# A Nanobody Against the Intracellular Proteinase Inhibitor of *Candidatus* Frackibacter

The target is an intracellular proteinase inhibitor from an unclassified *Candidatus* Frackibacter, and the binder is a nanobody. Residues are numbered sequentially along each chain.

Target sequence: MQNYHGNIVLRAYDPKSKKLTTEKEVPVSVLVGQEQNYDLEVKSLHAQSVATGHLLSLDLYNSGNAFCEPETDLIIKDAEGKFVERVALNLPEGVDRILPLRNQRVVGIAKNLKPGKYTAEINIKNEGKDLISTKKEFKVEAKN

Starting nanobody, the first parent sequence: EVQLVESGGGLVQAGGSLRLSCVASGIEVSRMAAAWYRQPPGNERDWVATIFREQIFYADSVKGRFTVSRDNAKNTLYLQMNSLEPEDTATYYCWDAYLDIWGQGTLVTVSS

The structures and the binding effects described here are a model's reasonable estimates; none of them was measured.

## R31F with Y98K

The mutant joining R31F in CDR1 to Y98K in CDR3 had lower predicted affinity than the parent sequence. In the parent, the binder's Arg31 packed against the target's Glu93 and hydrogen-bonded to its backbone. The binder's Tyr98 lay over the target's Leu91, Pro92, Arg105, Val106 and Val107, while its side chain hydrogen-bonded to the backbone of Asn90 and Leu91. The mutant's own pose was too uncertain to read. Lysine has no aromatic ring to cover that surface, which may have contributed, but the two swaps cannot be separated.

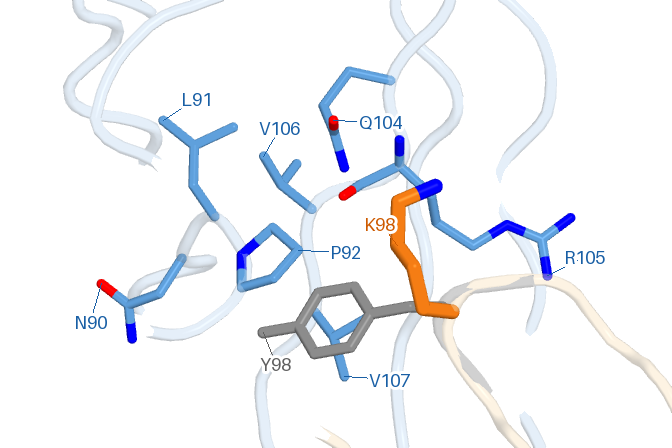
Y98K laid onto the parent's pose, with the old side chain in gray, the new one in orange and target residues Asn90, Leu91, Pro92, Gln104, Arg105, Val106 and Val107 in blue. Each close-up shows one of several predicted models, with close polar atoms joined by dashes; the text counts only contacts that most of the models share.

## Y98R with D100A

Y98R and D100A, both in CDR3, were together predicted to diminish binding. Tyr98 again stood to lose its broad packing and its hydrogen bonds to the target's loop, whereas Asp100 had only grazed the target's Arg105. Arginine is long and charged where tyrosine is aromatic, a plausible reason for the loss. No reliable pose was available to test it, and the share due to D100A is unknown.

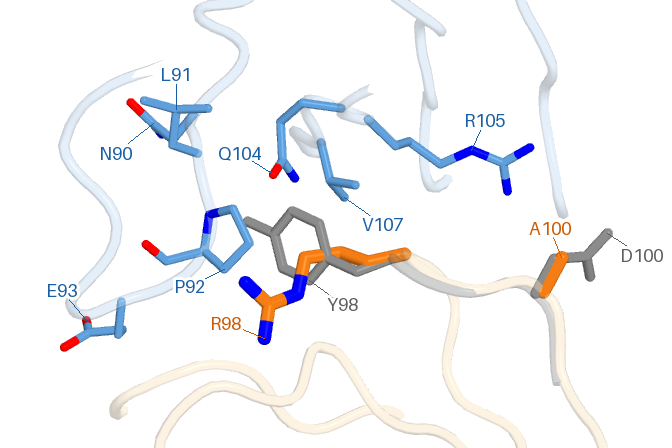
Y98R and D100A laid onto the parent's pose, near target residues Asn90, Leu91, Pro92, Glu93, Gln104, Arg105 and Val107.

## W95M with Y98I

This CDR3 pair, W95M and Y98I, was disfavored by the calculation. The parent's Trp95 packed on the target's Gln48 and Leu55, and Tyr98 held its usual place against the 90–92 loop and the 105–107 strand. Both replacements are nonpolar but not aromatic, and isoleucine cannot make tyrosine's side-chain hydrogen bonds. Those losses probably mattered, though the mutant's placement was unclear and neither swap was tested alone here.

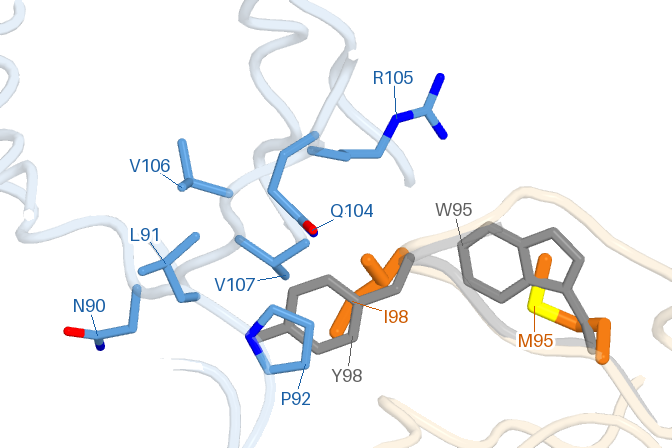
W95M and Y98I laid onto the parent's pose, near target residues Asn90, Leu91, Pro92, Gln104, Arg105, Val106 and Val107.

## R53N with Y98Q

With R53N in CDR2 and Y98Q in CDR3, predicted affinity was again lower. The parent's Arg53 packed on the target's Asn90 and formed a salt bridge with Glu93, which neutral asparagine cannot do. Glutamine at 98 can hydrogen-bond but offers no ring for packing. Either change could plausibly have hurt, and with no dependable pose the two remain entangled.

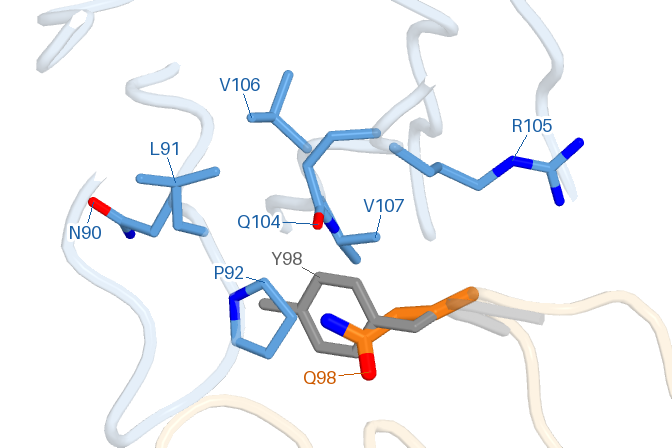
Y98Q laid onto the parent's pose, near target residues Asn90, Leu91, Pro92, Gln104, Arg105, Val106 and Val107.

## R53Y

R53Y, a single swap in CDR2, was predicted to diminish binding. It put the loss at position 53 itself: the parent's arginine packed on the target's Asn90 and paired its positive charge with Glu93. Tyrosine is large enough to pack but carries no such charge, which probably explains the result, although the mutant's pose was not trustworthy.

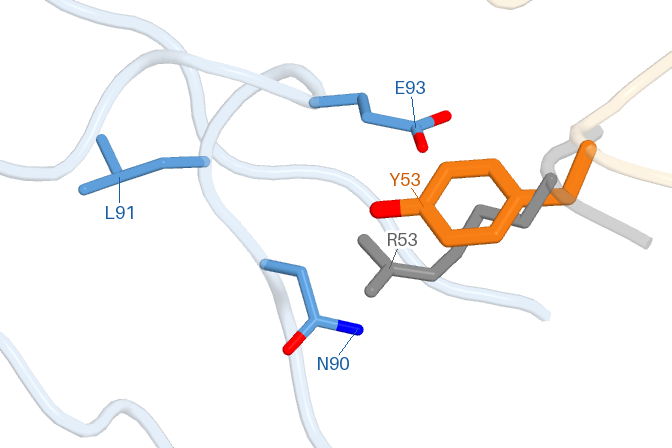
R53Y beside target residues Asn90, Leu91 and Glu93.

## S30T

S30T in CDR1 left predicted affinity about the same, so the parent sequence was kept. Serine and threonine both made only marginal contact with the target's Glu93. They are also chemically alike, each small with a hydroxyl group, so little change would be expected.

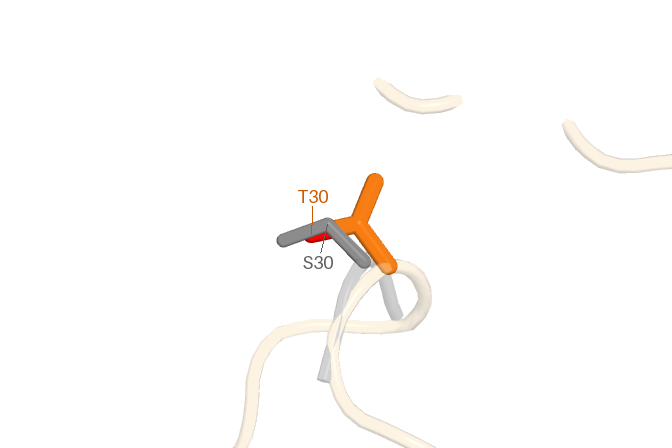
S30T, with no target residue close enough to be drawn.

## S30V with Y98H

The mutant with S30V in CDR1 and Y98H in CDR3 ranked below the parent sequence in predicted binding. Ser30 had little contact to lose, while Tyr98 had a great deal. Histidine keeps a ring, but a smaller and more polar one, which may cover the target's Leu91, Pro92 and Val107 less well. The pose was unresolved, and the pairing prevents a firm assignment.

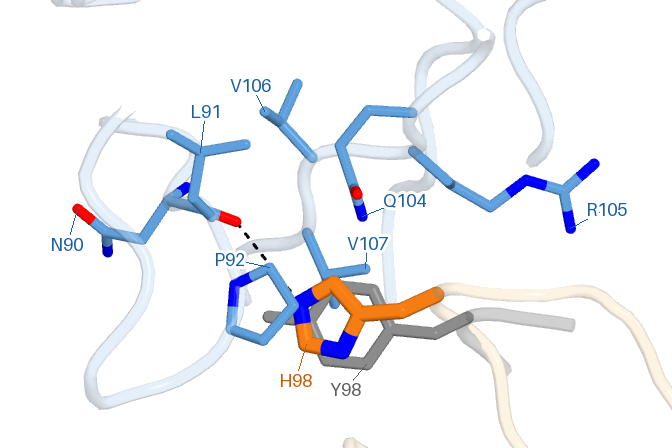
Y98H beside target residues Asn90, Leu91, Pro92, Gln104, Arg105, Val106 and Val107.

## Y58L

Y58L, at the end of CDR2, was neither favored nor disfavored by the calculation. The binder's Tyr58 only brushed the target's Ala51, and so did the leucine. Exchanging an aromatic side chain for an aliphatic one presumably matters little where so little is touched. The parent was retained.

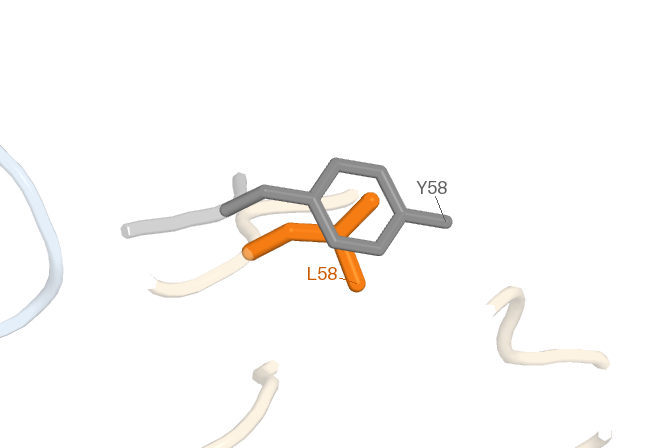
Y58L, with no target residue close enough to be drawn.

## A33M with Y98W

A33M in CDR1 and Y98W in CDR3 together lowered predicted affinity. Ala33 had been only at the fringe of contact with the target's Val107. Tryptophan preserves aromatic character at 98, but it is bulkier than tyrosine and lacks the hydroxyl, so it may not satisfy the same packing and hydrogen bonds. The added bulk of Met33 could also have contributed; no confident structure settles the matter.

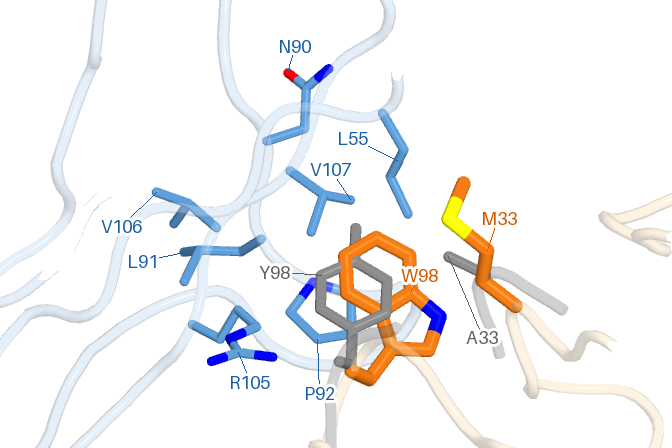
A33M and Y98W near target residues Leu55, Asn90, Leu91, Pro92, Arg105, Val106 and Val107.

## A97V

A97V, a single swap in CDR3, gave much higher predicted affinity and was carried forward into a new parent sequence. Ala97 had packed on the target's Leu55; Val97 packed on Val107 instead, and the binder's backbone kept its hydrogen bond to Arg105. Nearby, the binder's Asp100 now packed on Arg105 and formed a salt bridge with it, while Trp95 lost its packing on Leu55. Valine's larger nonpolar side chain probably suits this greasy patch better than alanine's.

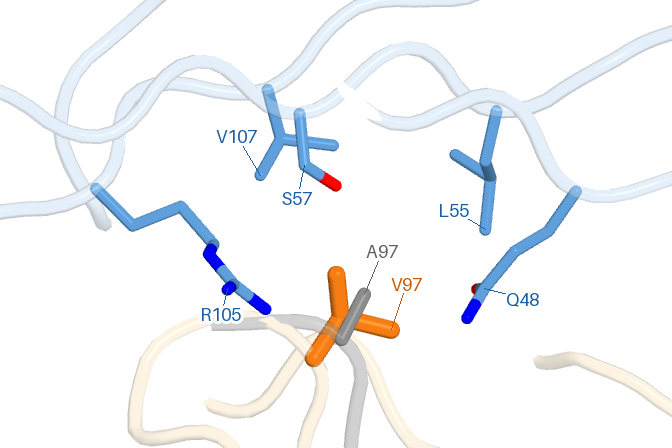
A97V beside target residues Gln48, Leu55, Ser57, Arg105 and Val107.

## F57V

F57V in CDR2 was predicted to diminish binding severely. In the parent sequence, Phe57 packed on the target's Val50, Ala51 and Ile109, a wholly nonpolar group. Valine is nonpolar too, but much smaller and without a ring, so it probably covers less of that surface. The mutant's pose was too uncertain to show what remained.

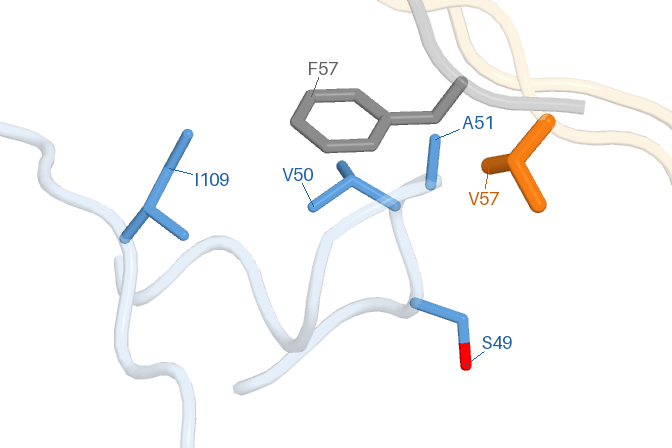
F57V beside target residues Ser49, Val50, Ala51 and Ile109.

## Q55E

For Q55E in CDR2, predicted affinity hardly moved, and the parent stood. Gln55 had slight contact with the target's Ile109; Glu55 kept that and came within marginal reach of Lys111. The charges are opposite, but the contact was apparently too slight to add anything noticeable.

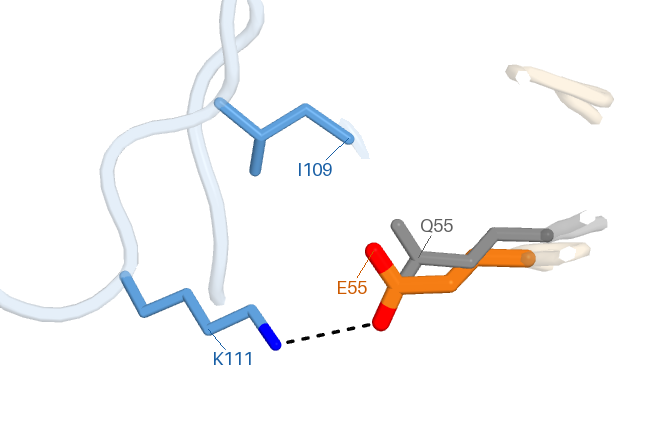
Q55E beside target residues Ile109 and Lys111.

## F52Y with E54D

The CDR2 pair F52Y and E54D was favored by the calculation, and both swaps entered the parent sequence. Phe52 had packed on the target's Leu55, Val107, Gly108 and Ile109. Tyr52 kept all of these except Gly108 and added a side-chain hydrogen bond to the backbone of Val107. Position 54 had no steady contact before or after. The new hydrogen bond is the likeliest visible reason for the gain, but E54D was never tested separately.

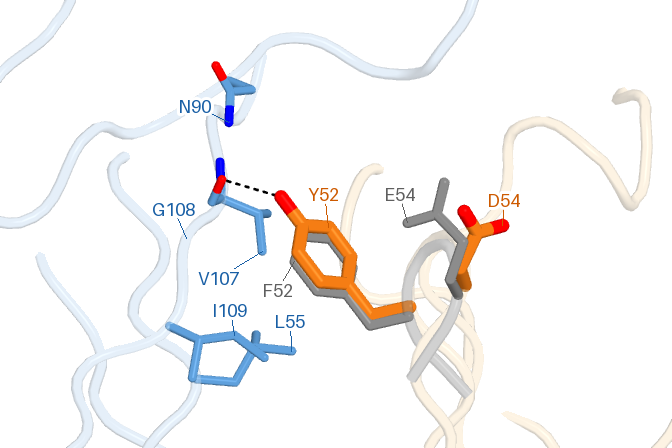
F52Y and E54D near target residues Leu55, Asn90, Val107, Gly108 and Ile109.

## E28K with M32D

E28K and M32D, both in CDR1, together raised predicted affinity, and both were carried forward. Position 28 touched nothing steadily in either version. Met32 had also been idle, whereas Asp32 packed on the target's Glu93 and hydrogen-bonded to its backbone, despite the like charges lying close. Elsewhere, the binder's Tyr52 gained a hydrogen bond to Asn90. Asp32's polar contact may outweigh the repulsion, but the contribution of E28K is not isolated.

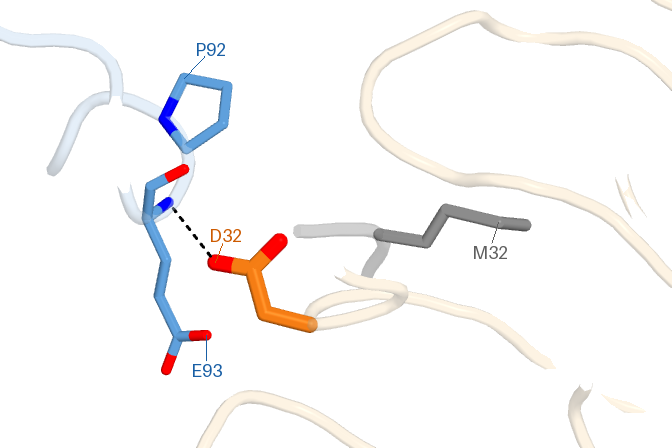
M32D beside target residues Pro92 and Glu93.

## S30T with D100I

S30T in CDR1 with D100I in CDR3 brought a large drop in predicted affinity. The first swap kept a hydrogen bond to the target's Glu93, shifting it to the backbone. The second replaced Asp100's salt bridge with Arg105 by nonpolar packing on His46 and Arg105. Tyr52 also lost its hydrogen bond to Asn90. Loss of the charge pair is a reasonable suspect, especially as S30T alone had been neutral in an earlier parent, but the pair does not prove it.

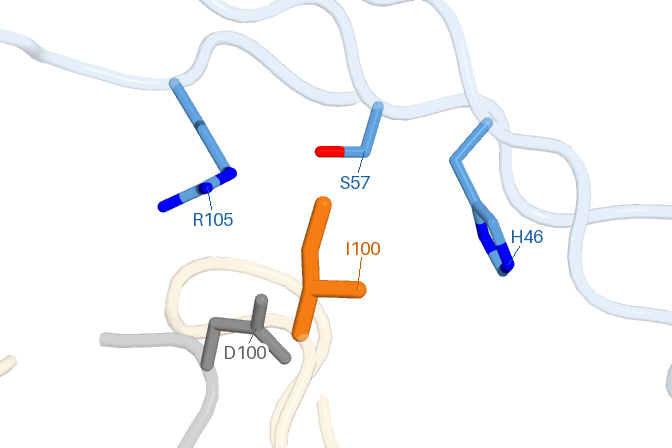
D100I beside target residues His46, Ser57 and Arg105.

## Y98P

Y98P in CDR3 was strongly disfavored by the calculation, this time with no companion swap. Tyr98 still had the same packing and side-chain hydrogen bonds to the target as in the starting design. Proline has neither an aromatic ring nor a hydroxyl group, so it could replace neither kind of contact. The mutant's pose was again unreliable.

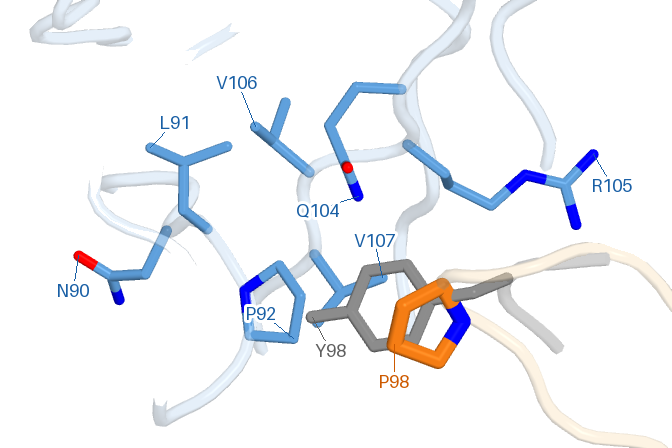
Y98P beside target residues Asn90, Leu91, Pro92, Gln104, Arg105, Val106 and Val107.

## T50L with F57L

T50L and F57L, both in CDR2, were jointly predicted to weaken binding. Leu50 still packed on the target's Val50, as Thr50 had. Leu57, however, only skimmed Val50 and Ile109, where Phe57 had packed firmly. The binder's Tyr52 and Arg53 also lost hydrogen bonds to the 90–91 loop. The smaller, non-aromatic side chain at 57 probably contributed, although T50L was not tested alone.

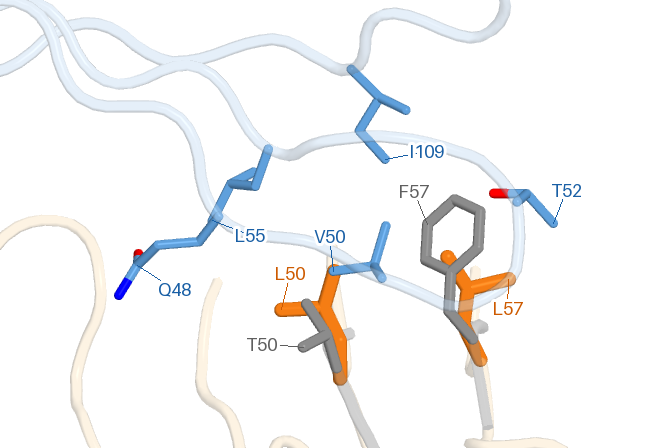
T50L and F57L near target residues Gln48, Val50, Thr52, Leu55 and Ile109.

## V97F with Y98H

V97F and Y98H, neighbors in CDR3, were together predicted to cut binding sharply. Val97 had packed on the target's Leu55 and Val107 and hydrogen-bonded to Arg105 through its backbone. Phe97 packed on Gln48 and Leu55 but lost the other two contacts. His98 kept only part of tyrosine's packing and exchanged its hydrogen bonds to Asn90 and Leu91 for one to the backbone of Arg105. Phenylalanine's bulk may be excessive here, but the swaps cannot be ranked.

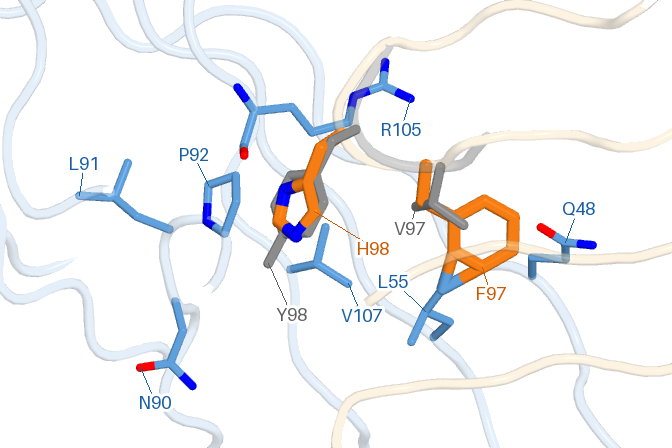
V97F and Y98H near target residues Gln48, Leu55, Asn90, Leu91, Pro92, Arg105 and Val107.

## The best design

The overall best was the parent sequence carrying A97V, F52Y, E54D, E28K and M32D, with far higher predicted affinity than the starting nanobody.

Final nanobody: EVQLVESGGGLVQAGGSLRLSCVASGIKVSRDAAAWYRQPPGNERDWVATIYRDQIFYADSVKGRFTVSRDNAKNTLYLQMNSLEPEDTATYYCWDVYLDIWGQGTLVTVSS

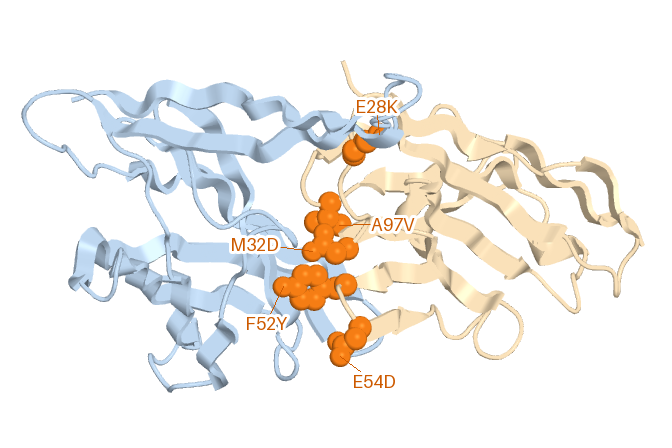
The whole final complex, with the target in pale blue, the binder in pale orange and the side chains that differ from the start as orange spheres.

## What this target wants from a binder

The predictions favor tyrosine at binder position 98, where a ring and a hydrogen-bonding group together serve the target's 90–92 loop and 105–107 strand. Every replacement tried scored worse, though only proline was tested alone. Position 97 favors a mid-sized nonpolar side chain: valine clearly beat alanine, while phenylalanine failed in company with Y98H.

Position 57 favors phenylalanine against the target's Val50 and Ile109; valine failed alone, and leucine failed beside T50L. At 52, tyrosine looks better than phenylalanine, with E54D as an unresolved partner.

Charge matters around the rim. Arginine at 53 is preferred to tyrosine, and probably to asparagine, near the target's Asn90, Leu91 and Glu93. Aspartate at 100 suits the target's Arg105, though its replacements were tested only in pairs. Aspartate at 32 appears useful despite lying near Glu93, with the effect of E28K still open.

Positions 55 and 58 tolerated the single changes tried, as did 30 for threonine, so they offer less leverage. The main things to avoid are trimming the aromatic side chains at 57 and 98 and giving up the charges at 53 and 100.